Student: The target is the N-acetyltransferase domain of mycothiol acetyltransferase from Kocuria rhizophila.

Target sequence: VRIRPFEVGRDEQAWLHVNSRAFAQHPEQGRITLGDLQEREGQSWFDPRGFLLAVSEQDPDRVLGFHWTKVHPGSGDSPALGEVYAVGVDPEQQGSGLGRALTAAGINHLAQEGLCEVMLYVDADNSAAMALYESLGFERWHVDVMYRS

Starting minibinder: QARAKSYADLTPEERAKLRAALKKRIKEIAKERAENDPPFFAGAAGSGKPPDPYVVDMKNFRKNAKGLLLSLQ

Here is the predicted structure of the unmutated complex.
């Protein structure tokens, strides 16, 4: 397995495929379309150097997993903050340690960008992911945010 | 550590100010995502409340991921 950045115009279909497989049971994430992806490729925060792909060494176009990071810039008294935007692993790679390696690689990228803190969201019923993040030093923060959409 | 302003070296008062500013920033980010980026908002479908975030500072990350980071070099 080799880690390389996502390339616009190259990796869209392979990412859509692995994302749909990794999130097959998720009501929204696994149903992301090419149009949804391309919209994000056009956003000012999009940086393919922080969109890491784990690819097959036999076929560098075959994506086995990914870590997509996002940088939230600071301004004035508002601190900058990195985000684990999405991490996914093809089900055939589960139990291989790839999710942990991808998580660390993307956070390392955020550190190299100069970020001092990184956040993420994880479902409360995903105890395996919570254990992984806690093992990497993440702590749960109580932040009282309410939406209705 | 020689730098007085690393996150681990802040006074309790400075840490509290930083944590409050980070919580405010996280609230802004959560609202932006719910309005503009729902497909990536894991765990919030139908609830009306996003899950609490997990946060790490880079000193704690490096300490806890040291062996894994070396393997990535």
């Amino acid at each position: 397995v080799r880690i390389r950045p996502f390339e616009v115009g190259r990796d869209e279909q392979a990412w859509l495929h692995v994302n749909s497989r990794a999130f097959a049971q998720h009501p929204e994430q696994g149903r992301i379309t090419l149009g949804d992806l391309q919209e994000r490729e056009g956003q000012s925060w999009f940086d393919p150097r922080g969109f890491l792909l784990a690819v097959s060494e036999q076929d560098p176009d075959r994506v086995l997993g990914f870590h997509w990071t996002k940088v939230h810039p600071g301004s004035g008294d508002s601190p900058a903050l990195g985000e684990v935007y999405a991490v996914g692993v093809d089900p055939e790679q589960q139990g291989s340690g790839l999710g942990r390696a991808l998580t660390a690689a993307g956070i390392n990228h955020l550190a190299q960008e100069g970020l001092c803190e990184v956040m993420l969201y994880v479902d409360a019923d995903n105890s395996a992911a919570m254990a992984l993040y806690e093992s990497l030093g993440f702590e749960r923060w109580h932040v009282d945010v309410m939406y209705r959409s | 550590q020689a730098r007085a302003k690393s996150y681990a070296d802040l006074t309790p008062e400075e840490r509290a100010k930083l944590r409050a500013a980070l919580k405010k920033r996280i609230k802004e980010i959560a609202k932006e995502r719910a309005e503009n980026d729902p497909p990536f908002f894991a765990g919030a479908a139908g609830s009306g409340k996003p899950p609490d975030p997990y946060v790490v500072d880079m000193k704690n990350f490096r300490k806890n991921a040291k062996g894994l980071l070396l393997s990535l070099q």

Every structure and binding outcome here is predicted rather than measured.

What consequence does A2L/P53A/M58I have for binding?

Tutor: Predicted binding becomes stronger, and this variant becomes the baseline. Near the binder's N-terminus, L2 reaches target G114, where alanine had no steady contact. In the strand, A53 keeps proline's backbone hydrogen bond to target W141 but stops packing against Y121 and W141. In helix 2, I58 retains target A111 and C116 while giving up methionine's reach to I107, L110, L115 and V118. Lost packing hardly explains a gain, and no single mutation can take the credit.

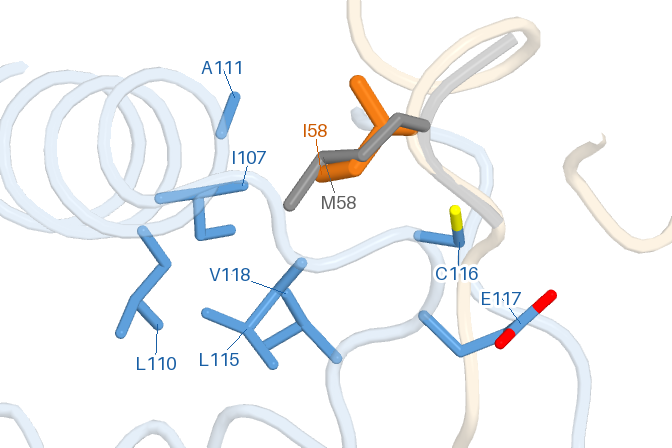
M58I beside target I107, A111, C116 and V118, with the old side chain gray, the new one orange and target residues blue. Throughout, dashed lines are the polar contacts of just the one model drawn; the text follows the consensus of the predictions, so the two can differ.

Student: Relative to the baseline, would R33L/P38Y/D57Y/L68Y be expected to raise or lower binding?

Tutor: Lower it greatly, most likely, and the complex cannot be modelled reliably. The binder loses R33's salt bridge to target E83, and a bulky tyrosine replaces L68, which lay against target R100, A101 and A104. Either could hurt. Binder P38 and D57 had little or no contact, but without a trustworthy pose their mutations cannot be cleared.

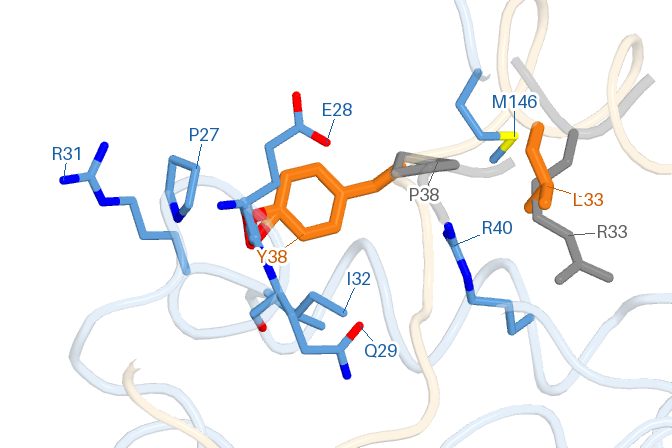
P38Y and R33L, with target residues including E28, Q29, I32 and R40.

Student: How does G48W/N60V/L68E stack up against the baseline?

Tutor: Behind it in the prediction, with a shifted pose. Loop residue W48 gains contacts with target Q25, H26, P27 and R148, while binder position 60 remains peripheral. E68 loses leucine's hold on target R100, A101 and A104. A carboxylate plausibly suits that alanine-lined surface poorly, though the shift complicates blame.

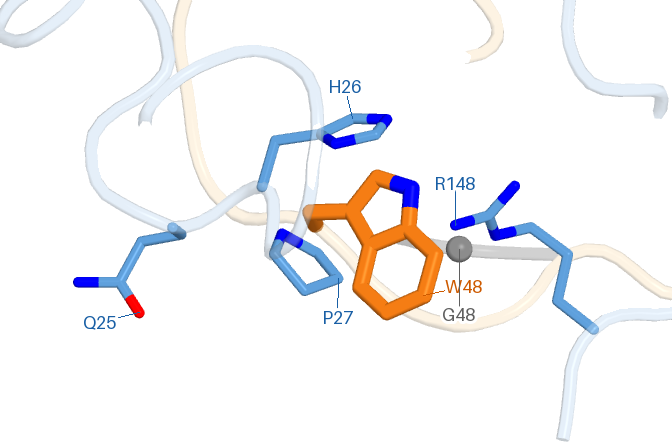
G48W near target Q25, H26, P27 and R148, with the old binder overlaid on the new pose.

Student: Estimate whether A42P/A45P/P51V/Y54F improves, impairs or maintains binding.

Tutor: It likely improves binding, and all four mutations carry forward. In the binder's long loop, P42 settles against target F23, H26 and Q29, and P45 against Y121, where the alanines made little contact. Prolines may also stiffen the loop. Binder position 51 trades target Y147 for Y121 and V122. F54 keeps tyrosine's contacts, including target L120, M130 and F138, so filling that site needs no hydroxyl.

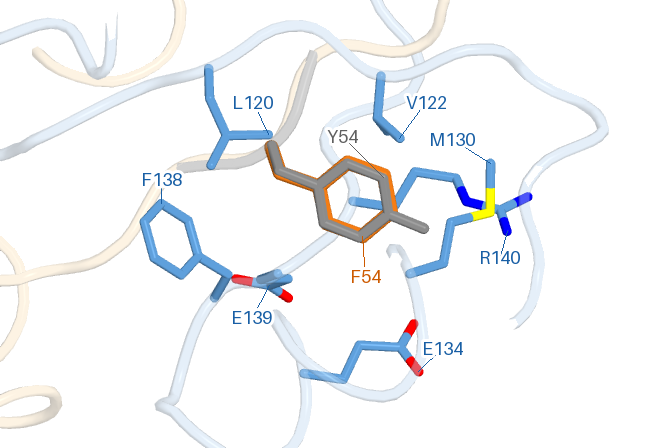
Y54F among target L120, V122, M130, E134 and F138.

Student: What does A8F/K31E/V55L/L68V do to affinity?

Tutor: It leaves predicted affinity about the same, so the baseline stays. Binder F8 remains off the interface, and E31 loses lysine's contact with target Y147. L55 keeps its backbone pairing with target E139 and adds M119, while V68 rests on target R100, A101 and A104. These conservative hydrophobic swaps appear tolerated.

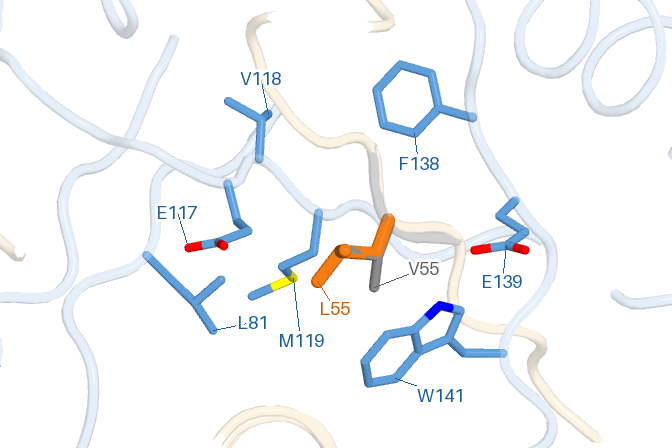
V55L beside target E117, M119, E139 and W141.

Student: Give a verdict on D52V: tighter, looser or the same?

Tutor: Slightly tighter, as modelled, making it the new baseline. This strand position keeps its backbone bond to target V122 and its packing against A124 and R140, but loses the R140 salt bridge and M130 contact. The salt bridge thus seems dispensable. Valine's preference for strand geometry may account for the small gain.

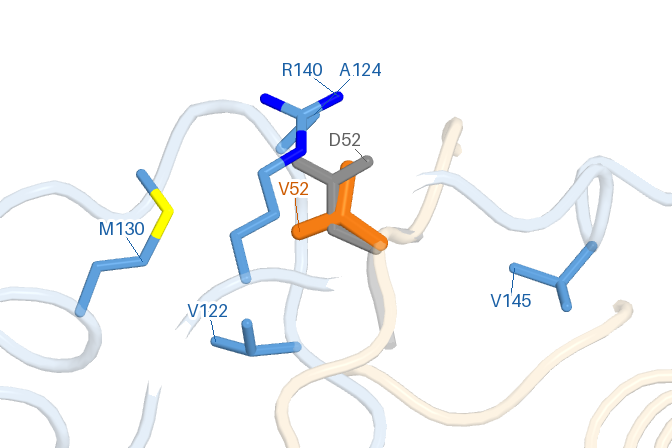
D52V beside target V122, A124, M130 and R140.

Student: What consequence does P45A have?

Tutor: Essentially none for predicted binding, and the baseline keeps proline. Alanine loses the contact with target Y121 and only grazes E28, R148 and S149. This loop proline alone is therefore unlikely to explain the earlier improvement.

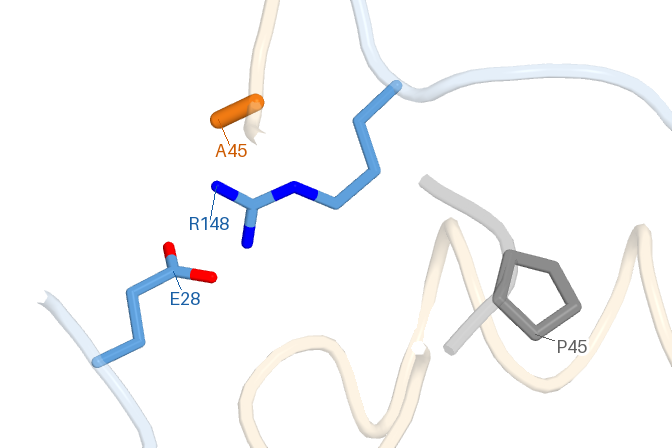
P45A near target E28 and R148, with the old binder overlaid on the new pose.

Student: Would F40Q/V52E/D57Y/F61W be expected to raise or lower binding?

Tutor: Lower it, most likely. Binder F40 lay against target I32, D36 and R40; glutamine keeps I32 but moves toward E28, Q29 and R31. E52 restores the salt bridge to target R140, Y57 meets target E117, and W61 exchanges target N108 for L136. Losing the loop's aromatic ring or the strand's valine may outweigh those new contacts.

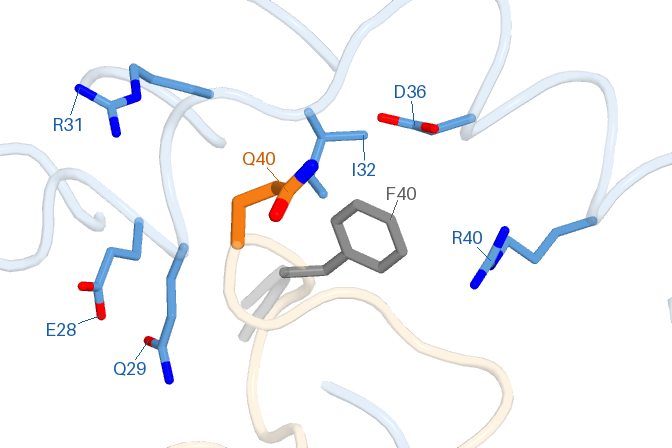
F40Q among target E28, Q29, I32, D36 and R40.

Student: How does R25M/K27E/A53P/L69I compare with the baseline?

Tutor: Roughly level in predicted binding, so it is not kept. In helix 1, M25 replaces arginine's hydrogen bonds to target P73, S78 and P79 with packing alone, against S78, P79 and L81. E27 loses target V143, P53 regains packing with target W141 and V143, and I69 mostly withdraws from target A104 and N108. Gains and losses may cancel.

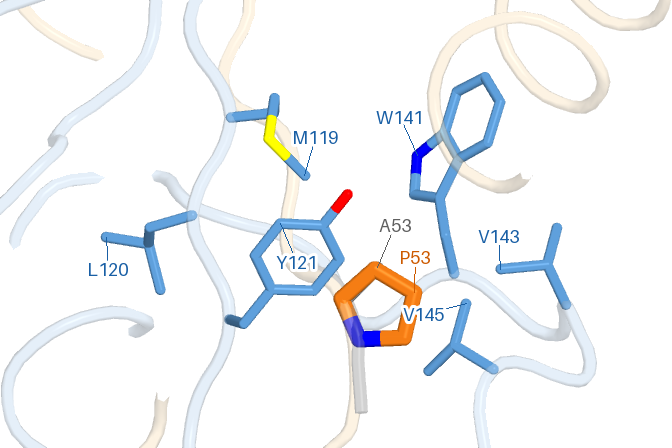
A53P beside target Y121, W141 and V143.

Student: Does R25M/R33E/P42A/K49R improve, impair or maintain binding?

Tutor: It likely maintains binding, leaving the baseline in place. Reversing the charge at binder position 33 swaps a salt bridge with target E83 for one with K70, although E83 stays close. With both charges nearby, this site may accept either sign. A42 still touches target F23 and H26, R49 keeps the salt bridges to target D123 and D125, and M25 again trades hydrogen bonds for packing.

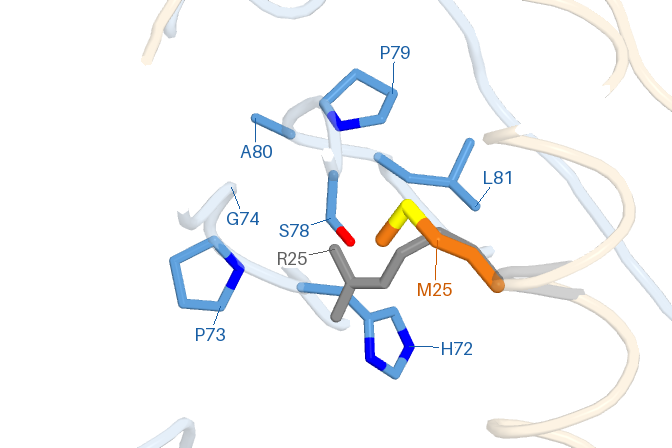
R25M beside target P73, S78, P79 and L81.

Student: What does R25M/P42A/F54Y/I58E do to affinity?

Tutor: It reduces predicted affinity. E58 keeps the backbone bond to target C116 but loses A111, bringing charge to a hydrophobic patch. That is my main suspect, since R25M and P42A have appeared in a level variant, and Y54 keeps the ring's contacts while adding a hydrogen bond to target E134.

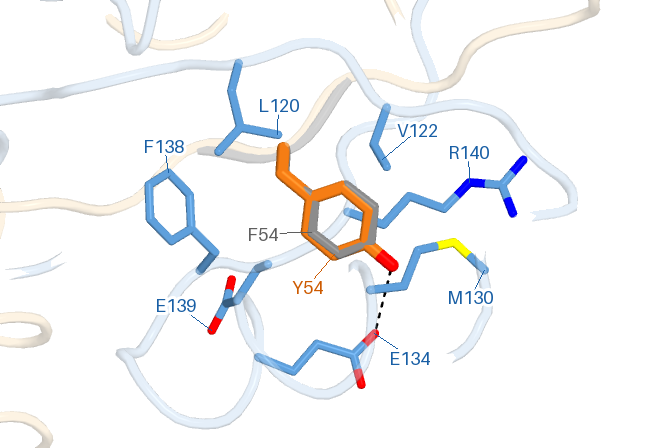
F54Y among target L120, M130, E134 and F138.

Student: Is I58L/N64E/L72S tighter, looser or the same?

Tutor: Looser, by prediction. All three sit in binder helix 2. L58 adds contacts with target L115 and V118, but E64 exchanges packing against target L136 and G137 for a hydrogen bond to the G137 backbone, and S72 lets go of target A105. Weaker packing farther along the helix may be the cost.

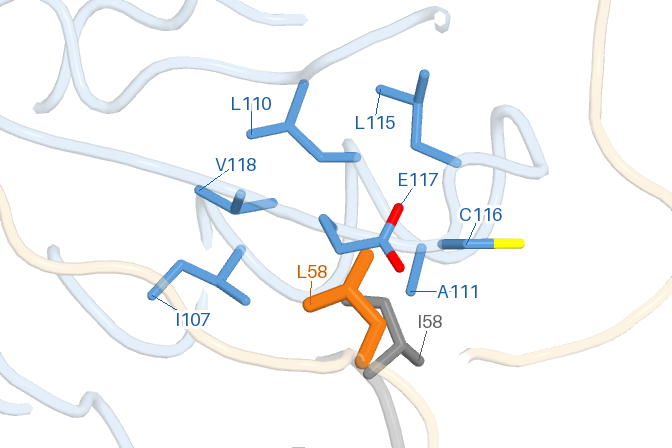
I58L beside target A111, L115, C116 and V118.

Student: What consequence does R25M/P42G/P45F/K49R have?

Tutor: Computed binding becomes weaker. G42 loses target F23 and only brushes H26 and Q29, while R49 forms neither of lysine's salt bridges to target D123 and D125. F45 still meets target Y121, and M25 packs as before. Since R25M and K49R were tolerated together, a more flexible glycine or a bulky phenylalanine may be unsettling the loop.

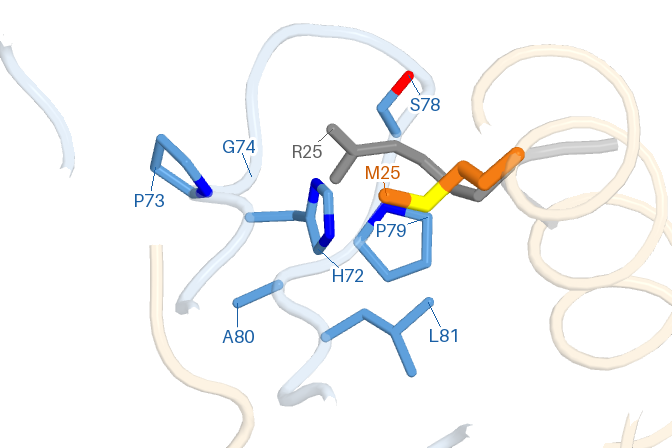
R25M with target H72, P73, S78, P79 and L81.

Student: Would K31W be expected to raise or lower binding?

Tutor: Lower it, most likely. This helix 1 position moves from target Y147 to M146. Nearby, binder K27 loses target V143, A30 loses target V145, and R33 loses its hydrogen bond to target Y85. The large indole may disturb how the helix seats.

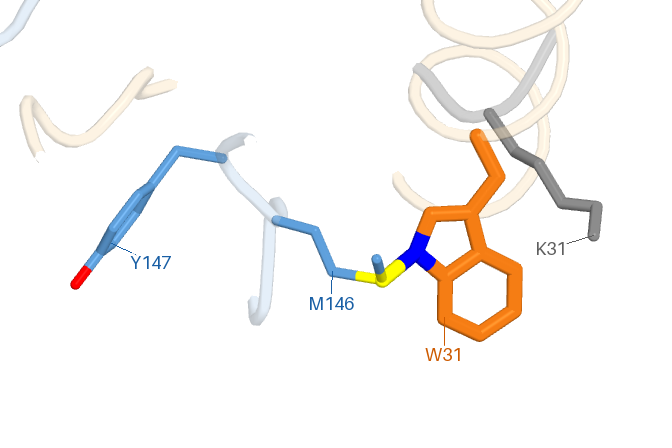
K31W beside target M146 and Y147.

Student: How does R3N/P39Y/F54R/F61V stack up?

Tutor: Far behind the baseline in the prediction. R54 keeps its backbone pairing and forms a salt bridge with target E134, but loses packing against L120, V122, E139 and R140. Charge is probably a poor substitute for a ring there. Other changes could contribute: V61 loses target A104 and N108, N3 loses the salt bridge to target E117, and Y39 newly presses against target E28, I32 and D36.

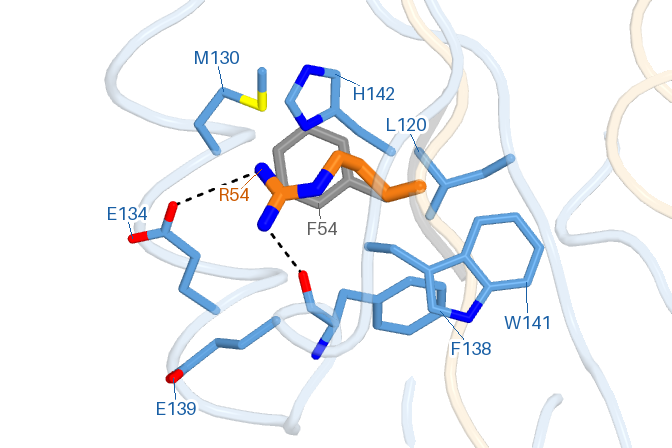
F54R among target L120, M130, E134 and F138.

Student: Estimate the effect of R3Y on binding.

Tutor: It likely maintains binding and is not adopted. This N-terminal residue leaves target C116 and E117 for the loop at D77, S78 and P79, hydrogen bonding to the D77 backbone. Its salt bridge appears replaceable.

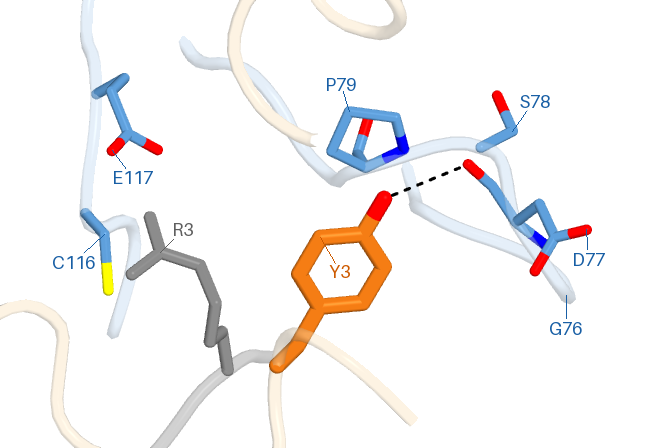
R3Y with target D77, S78, P79, C116 and E117.

Student: What does P50Y do to affinity?

Tutor: It leaves predicted affinity about where it was, so proline stays. Just before the binder's strand, tyrosine keeps the backbone bond to target A124, packs against A124, D144 and Y147, and hydrogen bonds to R140. Meanwhile binder R33 and D37 lose interactions with target Y85, which may offset the additions.

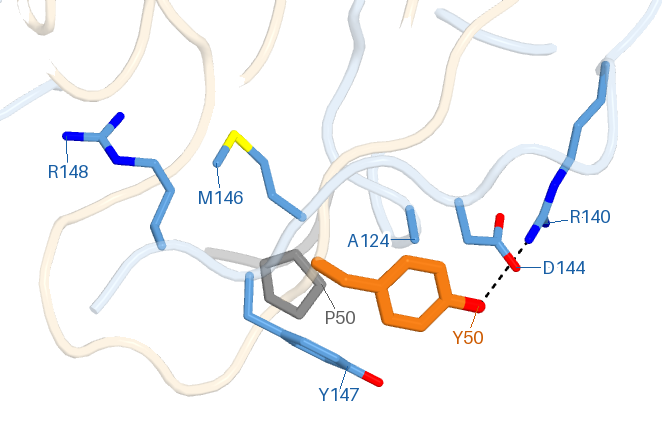
P50Y beside target A124, R140, D144 and Y147.

Student: What is the verdict on R3L/R25M/A53Y?

Tutor: Much looser, as modelled. Y53 keeps the backbone bond to target W141 and touches Y121, V143 and V145. L3 moves to target P79 and A80, and M25 again gives up arginine's hydrogen bonds. The contacts do not clearly explain so large a drop. Binder positions 3 and 25 have each tolerated change, so I suspect crowding at 53, though losing both arginines could matter.

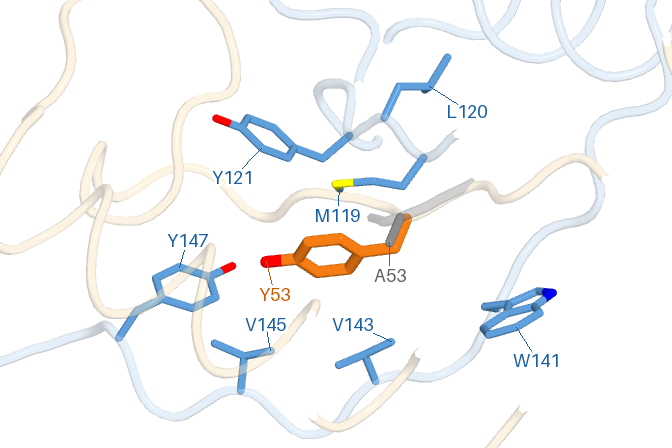
A53Y among target Y121, W141, V143 and V145.

Student: What consequence does L2A/F54Y/L68V have?

Tutor: Practically none for predicted binding, and the baseline stands. A2 largely loses target G114 and L115, Y54 adds its hydrogen bond to target E134, and V68 retains target A101 and A104. Neither leucine seems essential, and either ring appears to serve at binder position 54.

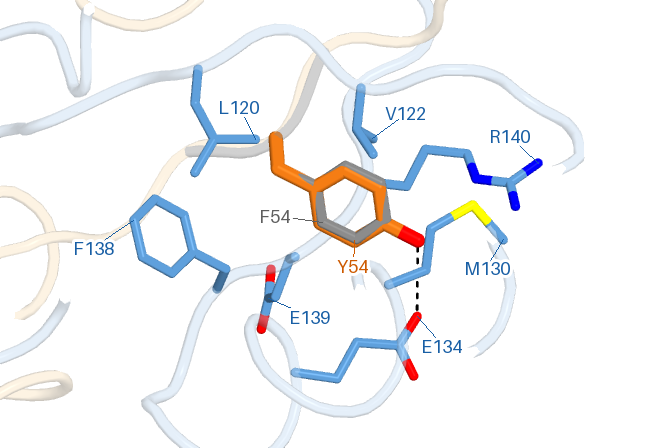
F54Y with target L120, V122, M130, E134 and F138.

Student: Which design is best overall?

Tutor: The one carrying A2L/A42P/A45P/P51V/D52V/P53A/Y54F/M58I. It is predicted to bind far better than the start, with a confidently modelled interface.

Final sequence: QLRAKSYADLTPEERAKLRAALKKRIKEIAKERAENDPPFFPGAPGSGKPVVAFVVDIKNFRKNAKGLLLSLQ

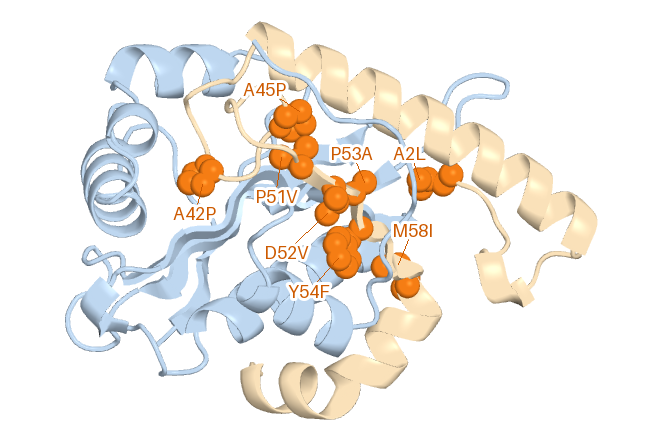
The final complex, with the target pale blue, the binder pale orange and side chains that differ from the start as orange spheres.

Student: What does this target want from a binder?

Tutor: The predictions favor a strand, binder residues 52 to 56, whose backbone pairs with target V118, L120 and V122 on one side and E139 and W141 on the other. On that strand they favor phenylalanine or tyrosine at 54, compact alanine or proline at 53 and, slightly, valine over aspartate at 52.

Helix 2 does best with hydrophobic residues at 58, 61, 68 and 72, along the target helix from R100 to A111. Helix 1 lays L22 and I26, both untested, against target W141 and V143 respectively, and offers a charged residue at 33 to target E83 or K70. The binder's loop contributes aromatic F40 and F41, with proline or alanine at 42.

The predictions disfavor tryptophan at binder position 31. Less certainly, because the mutations came in groups, they disfavor charge at 54, 58 or 68, bulk at 53, glycine at 42, and polar replacements at 40 or 72. An added salt bridge or extra contact does not by itself promise better predicted binding.